# Nanobody substitutions against a Paenibacillus DUF6953 family protein

The target is a DUF6953 family protein from Paenibacillus, or possibly one domain of it: MNAKQVAMWLYNKVLDEEVVFQYHAVREIEEKFGEKFVYINKNGNKAINEKVTKAFREINVEGKVQWDALGYKWVLMLSDDEAEDLLKKL

Its site combines strands, loops and a helix bearing both acidic and hydrophobic side chains. The binder is a nanobody that starts as: QVQLQESGGGLVQAGGSLRLSCAVSGSTFNIRVTGWYRQAPGKQREFVASITSSGRTSYRDSVKGRFTISRDNAKNTVYLQMNSLKPEDTAVYYCNALYQSNSGRRSVTVYWGQGTQVTVSS

This is the structural model for those sequences.
Amino acid sequence: MNAKQVAMWLYNKVLDEEVVFQYHAVREIEEKFGEKFVYINKNGNKAINEKVTKAFREINVEGKVQWDALGYKWVLMLSDDEAEDLLKKL
Amino acid sequence: QVQLQESGGGLVQAGGSLRLSCAVSGSTFNIRVTGWYRQAPGKQREFVASITSSGRTSYRDSVKGRFTISRDNAKNTVYLQMNSLKPEDTAVYYCNALYQSNSGRRSVTVYWGQGTQVTVSS
Repeated sequence: MNAKQVAMWLYNKVLDEEVVFQYHAVREIEEKFGEKFVYINKNGNKAINEKVTKAFREINVEGKVQWDALGYKWVLMLSDDEAEDLLKKL
Repeated sequence: QVQLQESGGGLVQAGGSLRLSCAVSGSTFNIRVTGWYRQAPGKQREFVASITSSGRTSYRDSVKGRFTISRDNAKNTVYLQMNSLKPEDTAVYYCNALYQSNSGRRSVTVYWGQGTQVTVSS
């Protein structure tokens, strides 16, 4: 597993679950892929390795996934087609 | 919160043109699509045009080729250029927007403007 493969796994998890909390993703990444993909940040908290988060941002170029800094979670956004359909129904 | 304010309506002769504006303020980053609807007296409100956050546009068949929706991101304003106006285009025109909160894909709200009157005289 390299950082790009872990980032793709995280991206697909958000596509499947629609909301993914950071603390849960950190735990699963360490358990499934190993300690090299997590680190202890300057505040003493486990965080996802920066090579993984960089790769995630590169995968997410169309903005399908949005980071919620207040809730510490990733959120799946509506597609253009879904948004147009909802606007027309409402 | 999102607020929408229409402007640019008025009286115009058939064959003429008007440009409607929809100024959008508030938490604009999460707006997924903005649209124009219209309602003539005694009729149901109907879709006119929409533009998504990516810039994709859609039109009601009866306005294709005559109306153009566009967006100026620097001004947070969506426009409806209406050309070759016909008396049957007479209506109150409303802009609206679909907002998605950070709570998930199903957490959506539609905001409406107050409307602007367009009257096309024969």

Numbering runs sequentially along each chain and follows no antibody scheme. All structures and outcomes here are computed rather than measured, so real binding may differ. Each round alters the parent, meaning the best design so far.

1. In the binder's CDR3, Arg105 forms salt bridges with target Glu18 and Glu82 and lies against Leu76 and Met77. Is Arg105His likely to hurt the interaction? No, it is predicted to stay about the same, and the parent is kept. Histidine retains only a contact with target Glu18, which suggests that the salt bridges bring little net benefit in this setting.

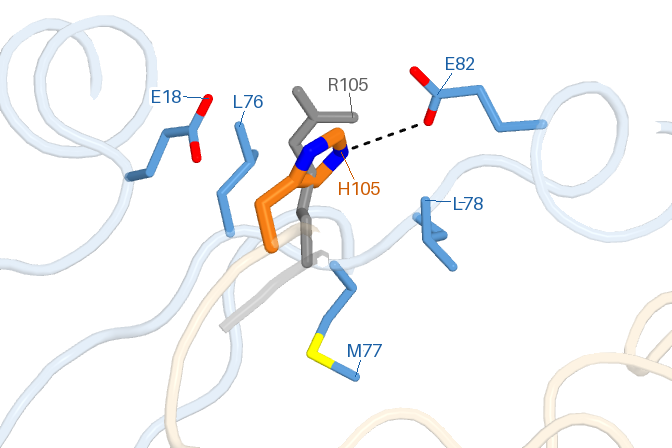
Arg105His with target Glu18, Leu76, Met77, Leu78 and Glu82, showing the old side chain in gray, the new one in orange and target residues in blue. In every panel, a dashed line is a polar contact in that particular model; the text counts only contacts that most of the models share.

2. Thr34 in CDR1 only grazes target Leu87. Is Thr34Val beneficial, detrimental or neutral? Neutral, by prediction, so threonine stays. Valine is similar in size and just as marginal a neighbor of that leucine, so exchanging a hydroxyl for a methyl probably changes little at the interface.

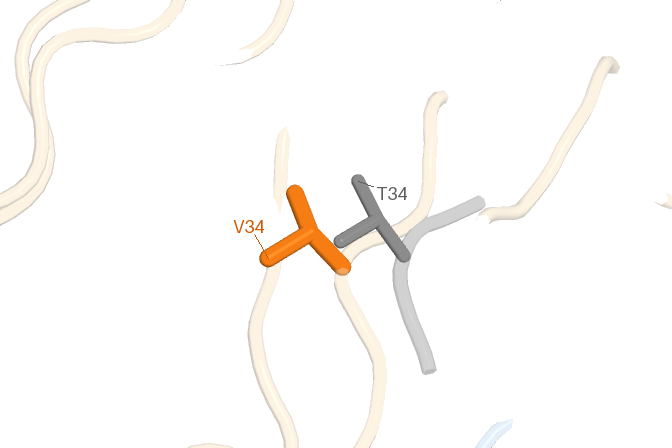
Thr34Val, with no target residue near enough to be drawn.

3. Gly35 in CDR1 also makes scant contact with target Leu87. What does Gly35Thr do to binding? Predicted binding holds steady, and the parent is unchanged. Threonine hardly engages the leucine either. Binder Tyr37, Phe47 and Ser58 lose their respective contacts with target Leu87, Lys88 and Glu84, at no apparent cost.

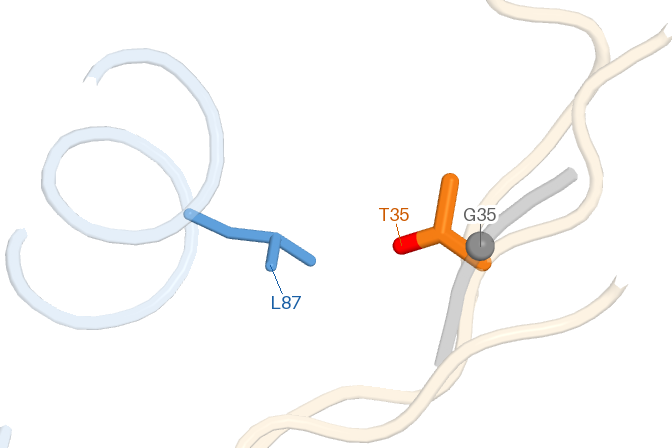
Gly35Thr beside target Leu87.

4. Asn102 in CDR3 hydrogen-bonds to target Gln66 and rests against Asp68. Is binding weaker or stronger with Asn102Leu? Stronger, by prediction, and this design becomes the parent. Leucine contacts target Asp68 and Met77, while its backbone hydrogen-bonds to Lys73. Elsewhere, binder Phe29 leaves target Gln66, and binder Arg105 trades packing against target Met77 for Glu18. A nonpolar side chain probably suits the methionine and may seat the loop for the new backbone bond.

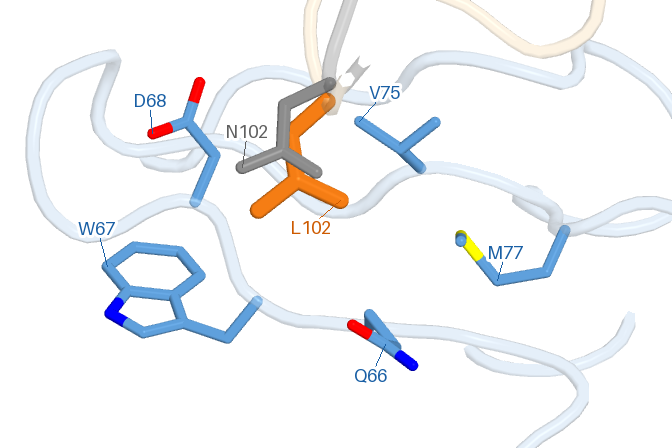
Asn102Leu among target Gln66, Trp67, Asp68, Val75 and Met77.

5. Asn96 in CDR3 touches target Leu87. Might the Asn96Arg variant bind more poorly? No, similar binding is expected, and asparagine stays. Arginine keeps the contact and adds hydrogen bonds to the backbone of target Leu87 and Leu90. Lost packing, between binder Val33 and target Glu84 and between binder Val110 and target Leu87, may offset those bonds.

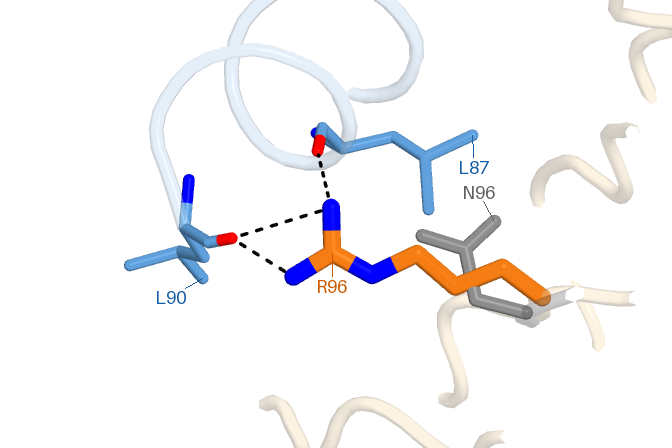
Asn96Arg with target Leu87 and Leu90.

6. Phe29 in CDR1 has no consistent target contact in this parent. Is Phe29Tyr likely to harm the interaction? No, the modelled interaction is much the same, and the substitution is set aside. Tyrosine finds no steady partner either, which may be why its hydroxyl matters little. A salt bridge appears between binder Arg106 and target Glu18 without evident benefit.

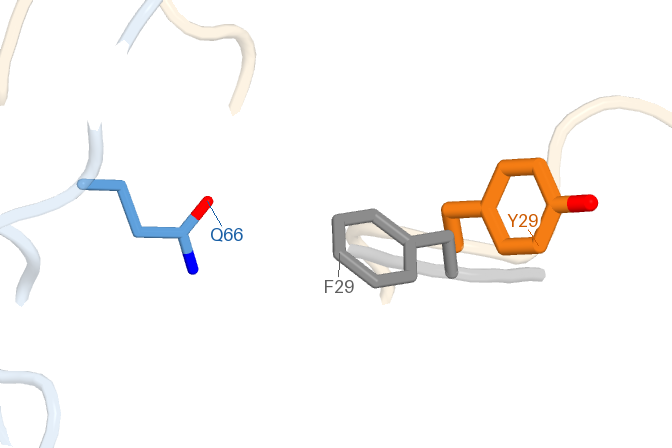
Phe29Tyr with target Gln66.

7. With Leu102 in the binder, Arg105 lies against target Glu18, Leu76 and Leu78 and forms salt bridges with Glu18 and Glu82. Is Arg105His beneficial, detrimental or neutral here? It is predicted to be beneficial and is carried forward. Histidine keeps the packing and replaces the salt bridges with a hydrogen bond to the backbone of target Leu76, while binder Val108 reaches target Leu86. Since the same substitution is neutral in round 1, Leu102 probably positions the loop so that the shorter side chain fits.

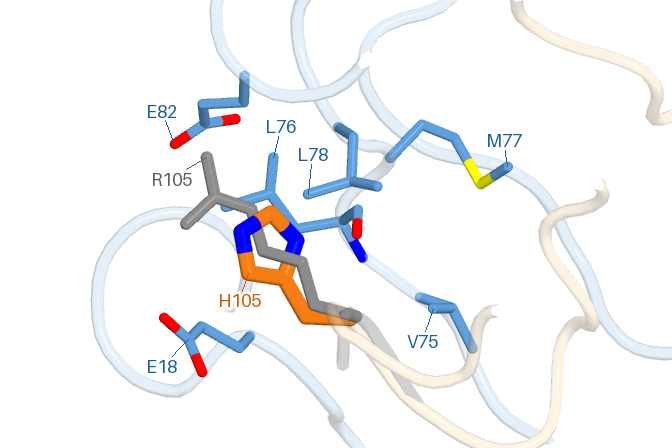
Arg105His among target Glu18, Val75, Leu76, Met77, Leu78 and Glu82.

8. Ser53 in CDR2 just brushes target Asp80. What does Ser53Thr do to binding? Nothing notable is predicted, so serine remains. Threonine makes the same faint contact, and its extra methyl seems to find nothing to cover.

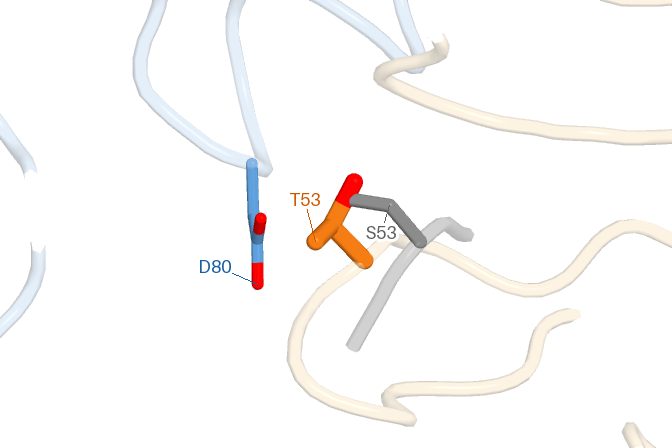
Ser53Thr beside target Asp80.

9. Arg106 in CDR3 scarcely reaches target Leu78. Is binding weaker or stronger with Arg106Trp? Stronger in the model, and tryptophan joins the parent. It lies against target Leu78, Glu82 and Leu86. Hydrogen bonds also form from binder Gln100 to the target Leu76 backbone and from binder His105 to target Glu82. The broad indole ring probably shields the leucines from water and steadies the neighboring loop.

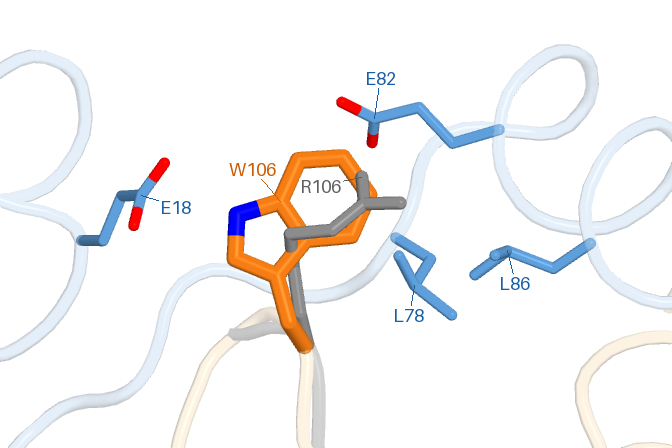
Arg106Trp with target Glu18, Leu78, Glu82 and Leu86.

10. Leu98 in CDR3 sits on Ala83, Leu86 and Leu87 of the target helix. Might the Leu98Val variant bind more poorly? No, binding is expected to be similar, and the parent keeps leucine. Valine misses the alanine but still meets both target leucines, which may be enough. Other contacts shift both ways: binder Tyr37 gains hydrogen bonds to the target backbone, while binder Ser58 loses its bond to target Glu84.

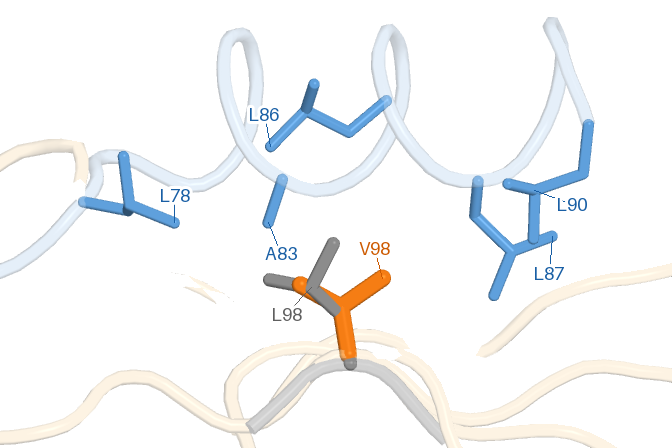
Leu98Val among target Leu78, Ala83, Leu86, Leu87 and Leu90.

11. Arg32 in CDR1 rests on target Met77 and hydrogen-bonds to the backbone of Leu78. Is Arg32Ile likely to hurt the interaction? Yes, a large loss is predicted, so arginine stays. Isoleucine touches target Leu78 and Ala83, but its side chain cannot make the hydrogen bond. Among other shifts, binder Asn96 and Trp106 lose contact with target Leu87 and Leu86, respectively. Arginine's reach and polar tip may help hold the wider interface in place.

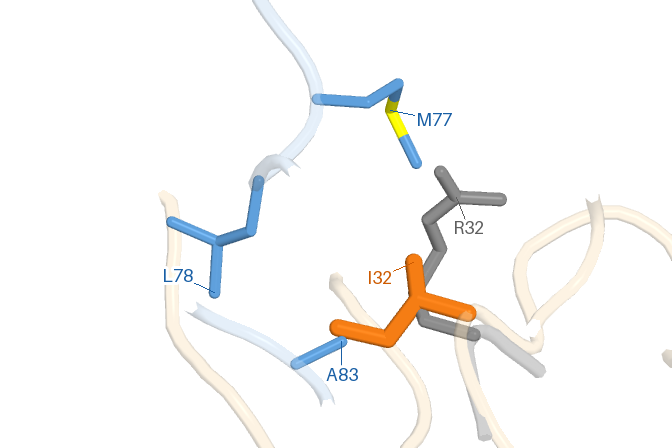
Arg32Ile with target Met77, Leu78 and Ala83.

12. Binder Gly35 still makes only glancing contact with target Leu87. Is Gly35Ser beneficial, detrimental or neutral? Strongly detrimental, by prediction, and glycine is retained. Serine also just skims that leucine, and binder Tyr37 loses its bond to the leucine's backbone, though other contacts appear. The contacts do not explain the result: the larger threonine loses that bond too and is tolerated in round 3, albeit in a different parent.

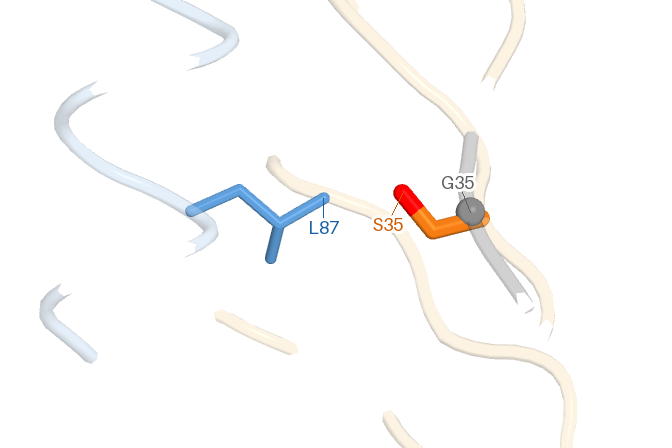
Gly35Ser beside target Leu87.

13. Binder His105 touches target Glu18, Leu76 and Leu78 and hydrogen-bonds to Glu82 and the Leu76 backbone. What does His105Arg do to binding? It weakens predicted binding, so histidine stays. Arginine keeps the packing and forms a salt bridge with target Glu82, but neither it nor binder Gln100 bonds to the target Leu76 backbone. In this parent, a close fit to that strand seems to count for more than charge pairing.

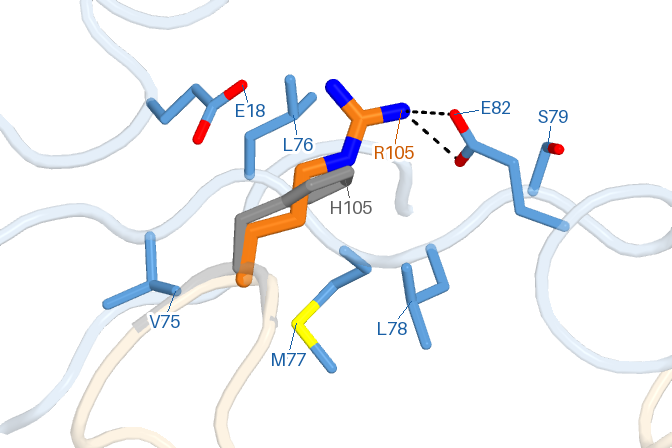
His105Arg with target Glu18, Val75 through Ser79, and Glu82.

14. The parent's His105 links the target Leu76 backbone and Glu82 through hydrogen bonds. Is binding weaker or stronger with His105Tyr? Weaker, as computed, and the parent stands. Tyrosine contacts target Glu18, Leu76, Met77, Leu78 and Glu82 and keeps the bond to Glu82, but lacks the one to the backbone. Broader packing apparently cannot replace that bond, in agreement with the arginine result.

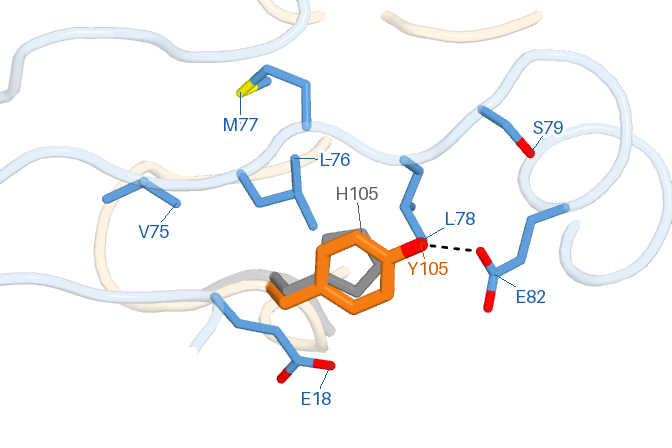
His105Tyr with target Glu18, Val75 through Ser79, and Glu82.

15. Gly104 in CDR3 lightly brushes target Val19 and Val75. Might the Gly104Arg variant bind more poorly? Yes, much poorer binding is expected, and glycine is kept. Arginine finds no stable partner, and binder His105 loses its hold on target Leu76 and Leu78, including the backbone bond. Glycine may permit a tight turn or close approach that a bulky side chain prevents.

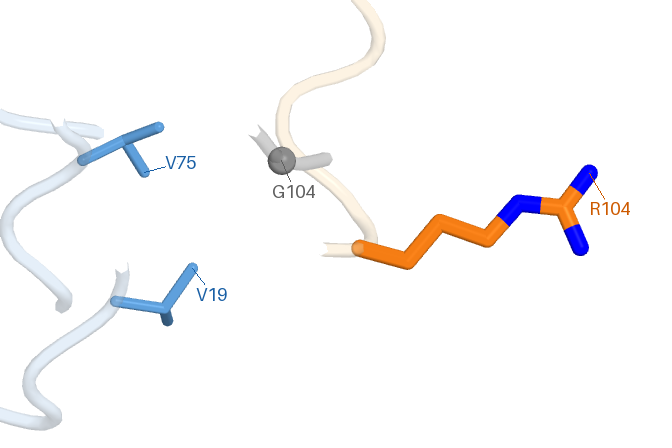
Gly104Arg with target Val19 and Val75.

16. Binder Asn96 still rests against target Leu87, now in a parent carrying His105 and Trp106. Is Asn96Arg likely to hurt the interaction here? No, the prediction is again about the same, and asparagine remains. Arginine bonds to the backbone of target Leu87 and Leu90, while binder Val110 loses target Leu87. As in round 5, the gain and loss may cancel.

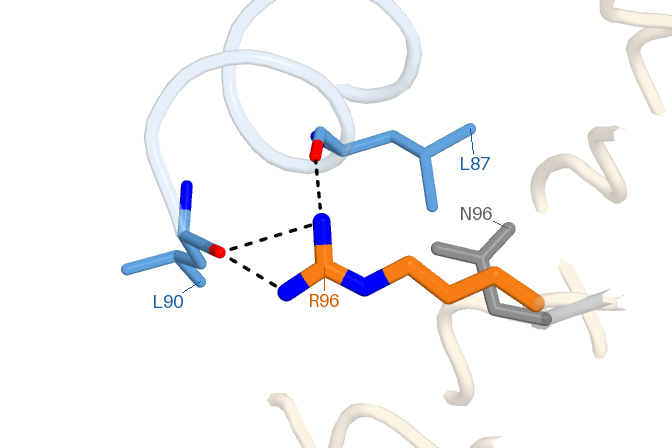
Asn96Arg beside target Leu87 and Leu90.

17. Binder Leu102 now contacts target Gln66, Asp68, Val75 and Met77, and its backbone bonds to Lys73. Is Leu102Ile beneficial, detrimental or neutral? Highly detrimental in the model, so leucine stays. Isoleucine keeps the other contacts but loses target Asp68 and Lys73, and binder Gln100 and His105 both lose their bonds to the target Leu76 backbone. Branching next to the main chain probably distorts the loop, so hydrophobicity alone seems insufficient.

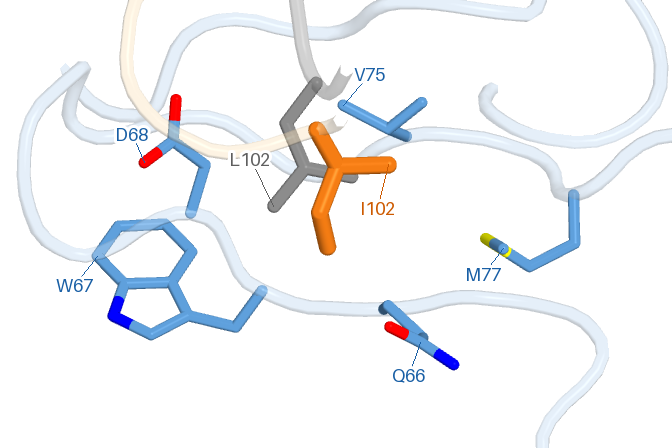
Leu102Ile among target Gln66, Trp67, Asp68, Val75 and Met77.

18. Binder Leu98 covers target Ala83, Leu86 and Leu87. What does Leu98Glu do to binding? It greatly weakens predicted binding and is not adopted. The model cannot place the binder reliably, so no new contacts can be described. Burying a carboxylate on this nonpolar patch of an acidic helix is probably costly, whereas the tolerated valine preserves the hydrophobic match.

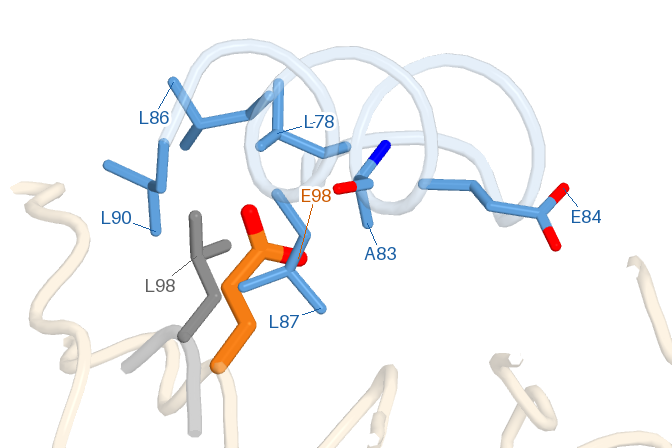
Leu98Glu with target Leu78, Ala83, Glu84, Leu86, Leu87 and Leu90.

19. Binder Arg32 lies against target Met77 and bonds to the Leu78 backbone. Is binding weaker or stronger with Arg32Trp? Far weaker, by prediction, and arginine is retained. Tryptophan merely grazes the methionine and makes no such bond. Binder Asn96 and Val110 lose target Leu87, and binder Trp106 loses target Leu86. As with isoleucine, hydrophobic bulk seems a poor replacement for a long, flexible hydrogen-bond donor.

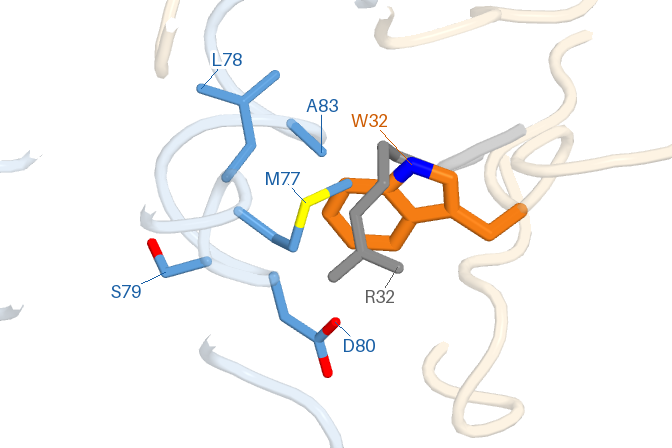
Arg32Trp with target Met77, Leu78, Ser79, Asp80 and Ala83.

The best design overall carries Asn102Leu + Arg105His + Arg106Trp and has a confidently modelled interface. It is predicted to bind far better than the starting nanobody, and its sequence is: QVQLQESGGGLVQAGGSLRLSCAVSGSTFNIRVTGWYRQAPGKQREFVASITSSGRTSYRDSVKGRFTISRDNAKNTVYLQMNSLKPEDTAVYYCNALYQSLSGHWSVTVYWGQGTQVTVSS

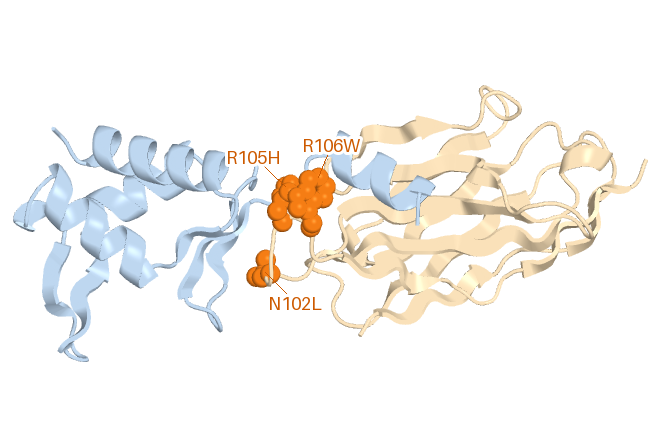
The final complex, with the target in pale blue, the binder in pale orange and the side chains from Asn102Leu + Arg105His + Arg106Trp as orange spheres.

Against this target, the predictions favor a CDR3 that covers hydrophobic surface while hydrogen-bonding to the target backbone. That means leucine at binder position 102 against target Val75 and Met77, with a compact histidine at binder position 105 joining Gln100 in bonding to target Leu76. They also favor a broad aromatic ring at binder position 106 over target Leu78 and Leu86, and a nonpolar leucine or valine at binder position 98 against the helix. In CDR1, arginine is preferred at position 32, where it reaches the target Leu78 backbone. Binder Thr52, Ser54, Arg56 and Ser58 supply polar and positive partners for target Asp80, Asp81 and Glu84, although no round tests them.

The predictions argue against a negative charge at binder position 98, isoleucine at 102, hydrophobic replacements at 32, and arginine or tyrosine at 105 once Leu102 is present. They favor keeping the binder's Gly104 and, less consistently, Gly35, even though both have little contact with the target. Conservative substitutions at binder positions 29, 34 and 53, and extra hydrogen bonds from position 96, bring no expected gain.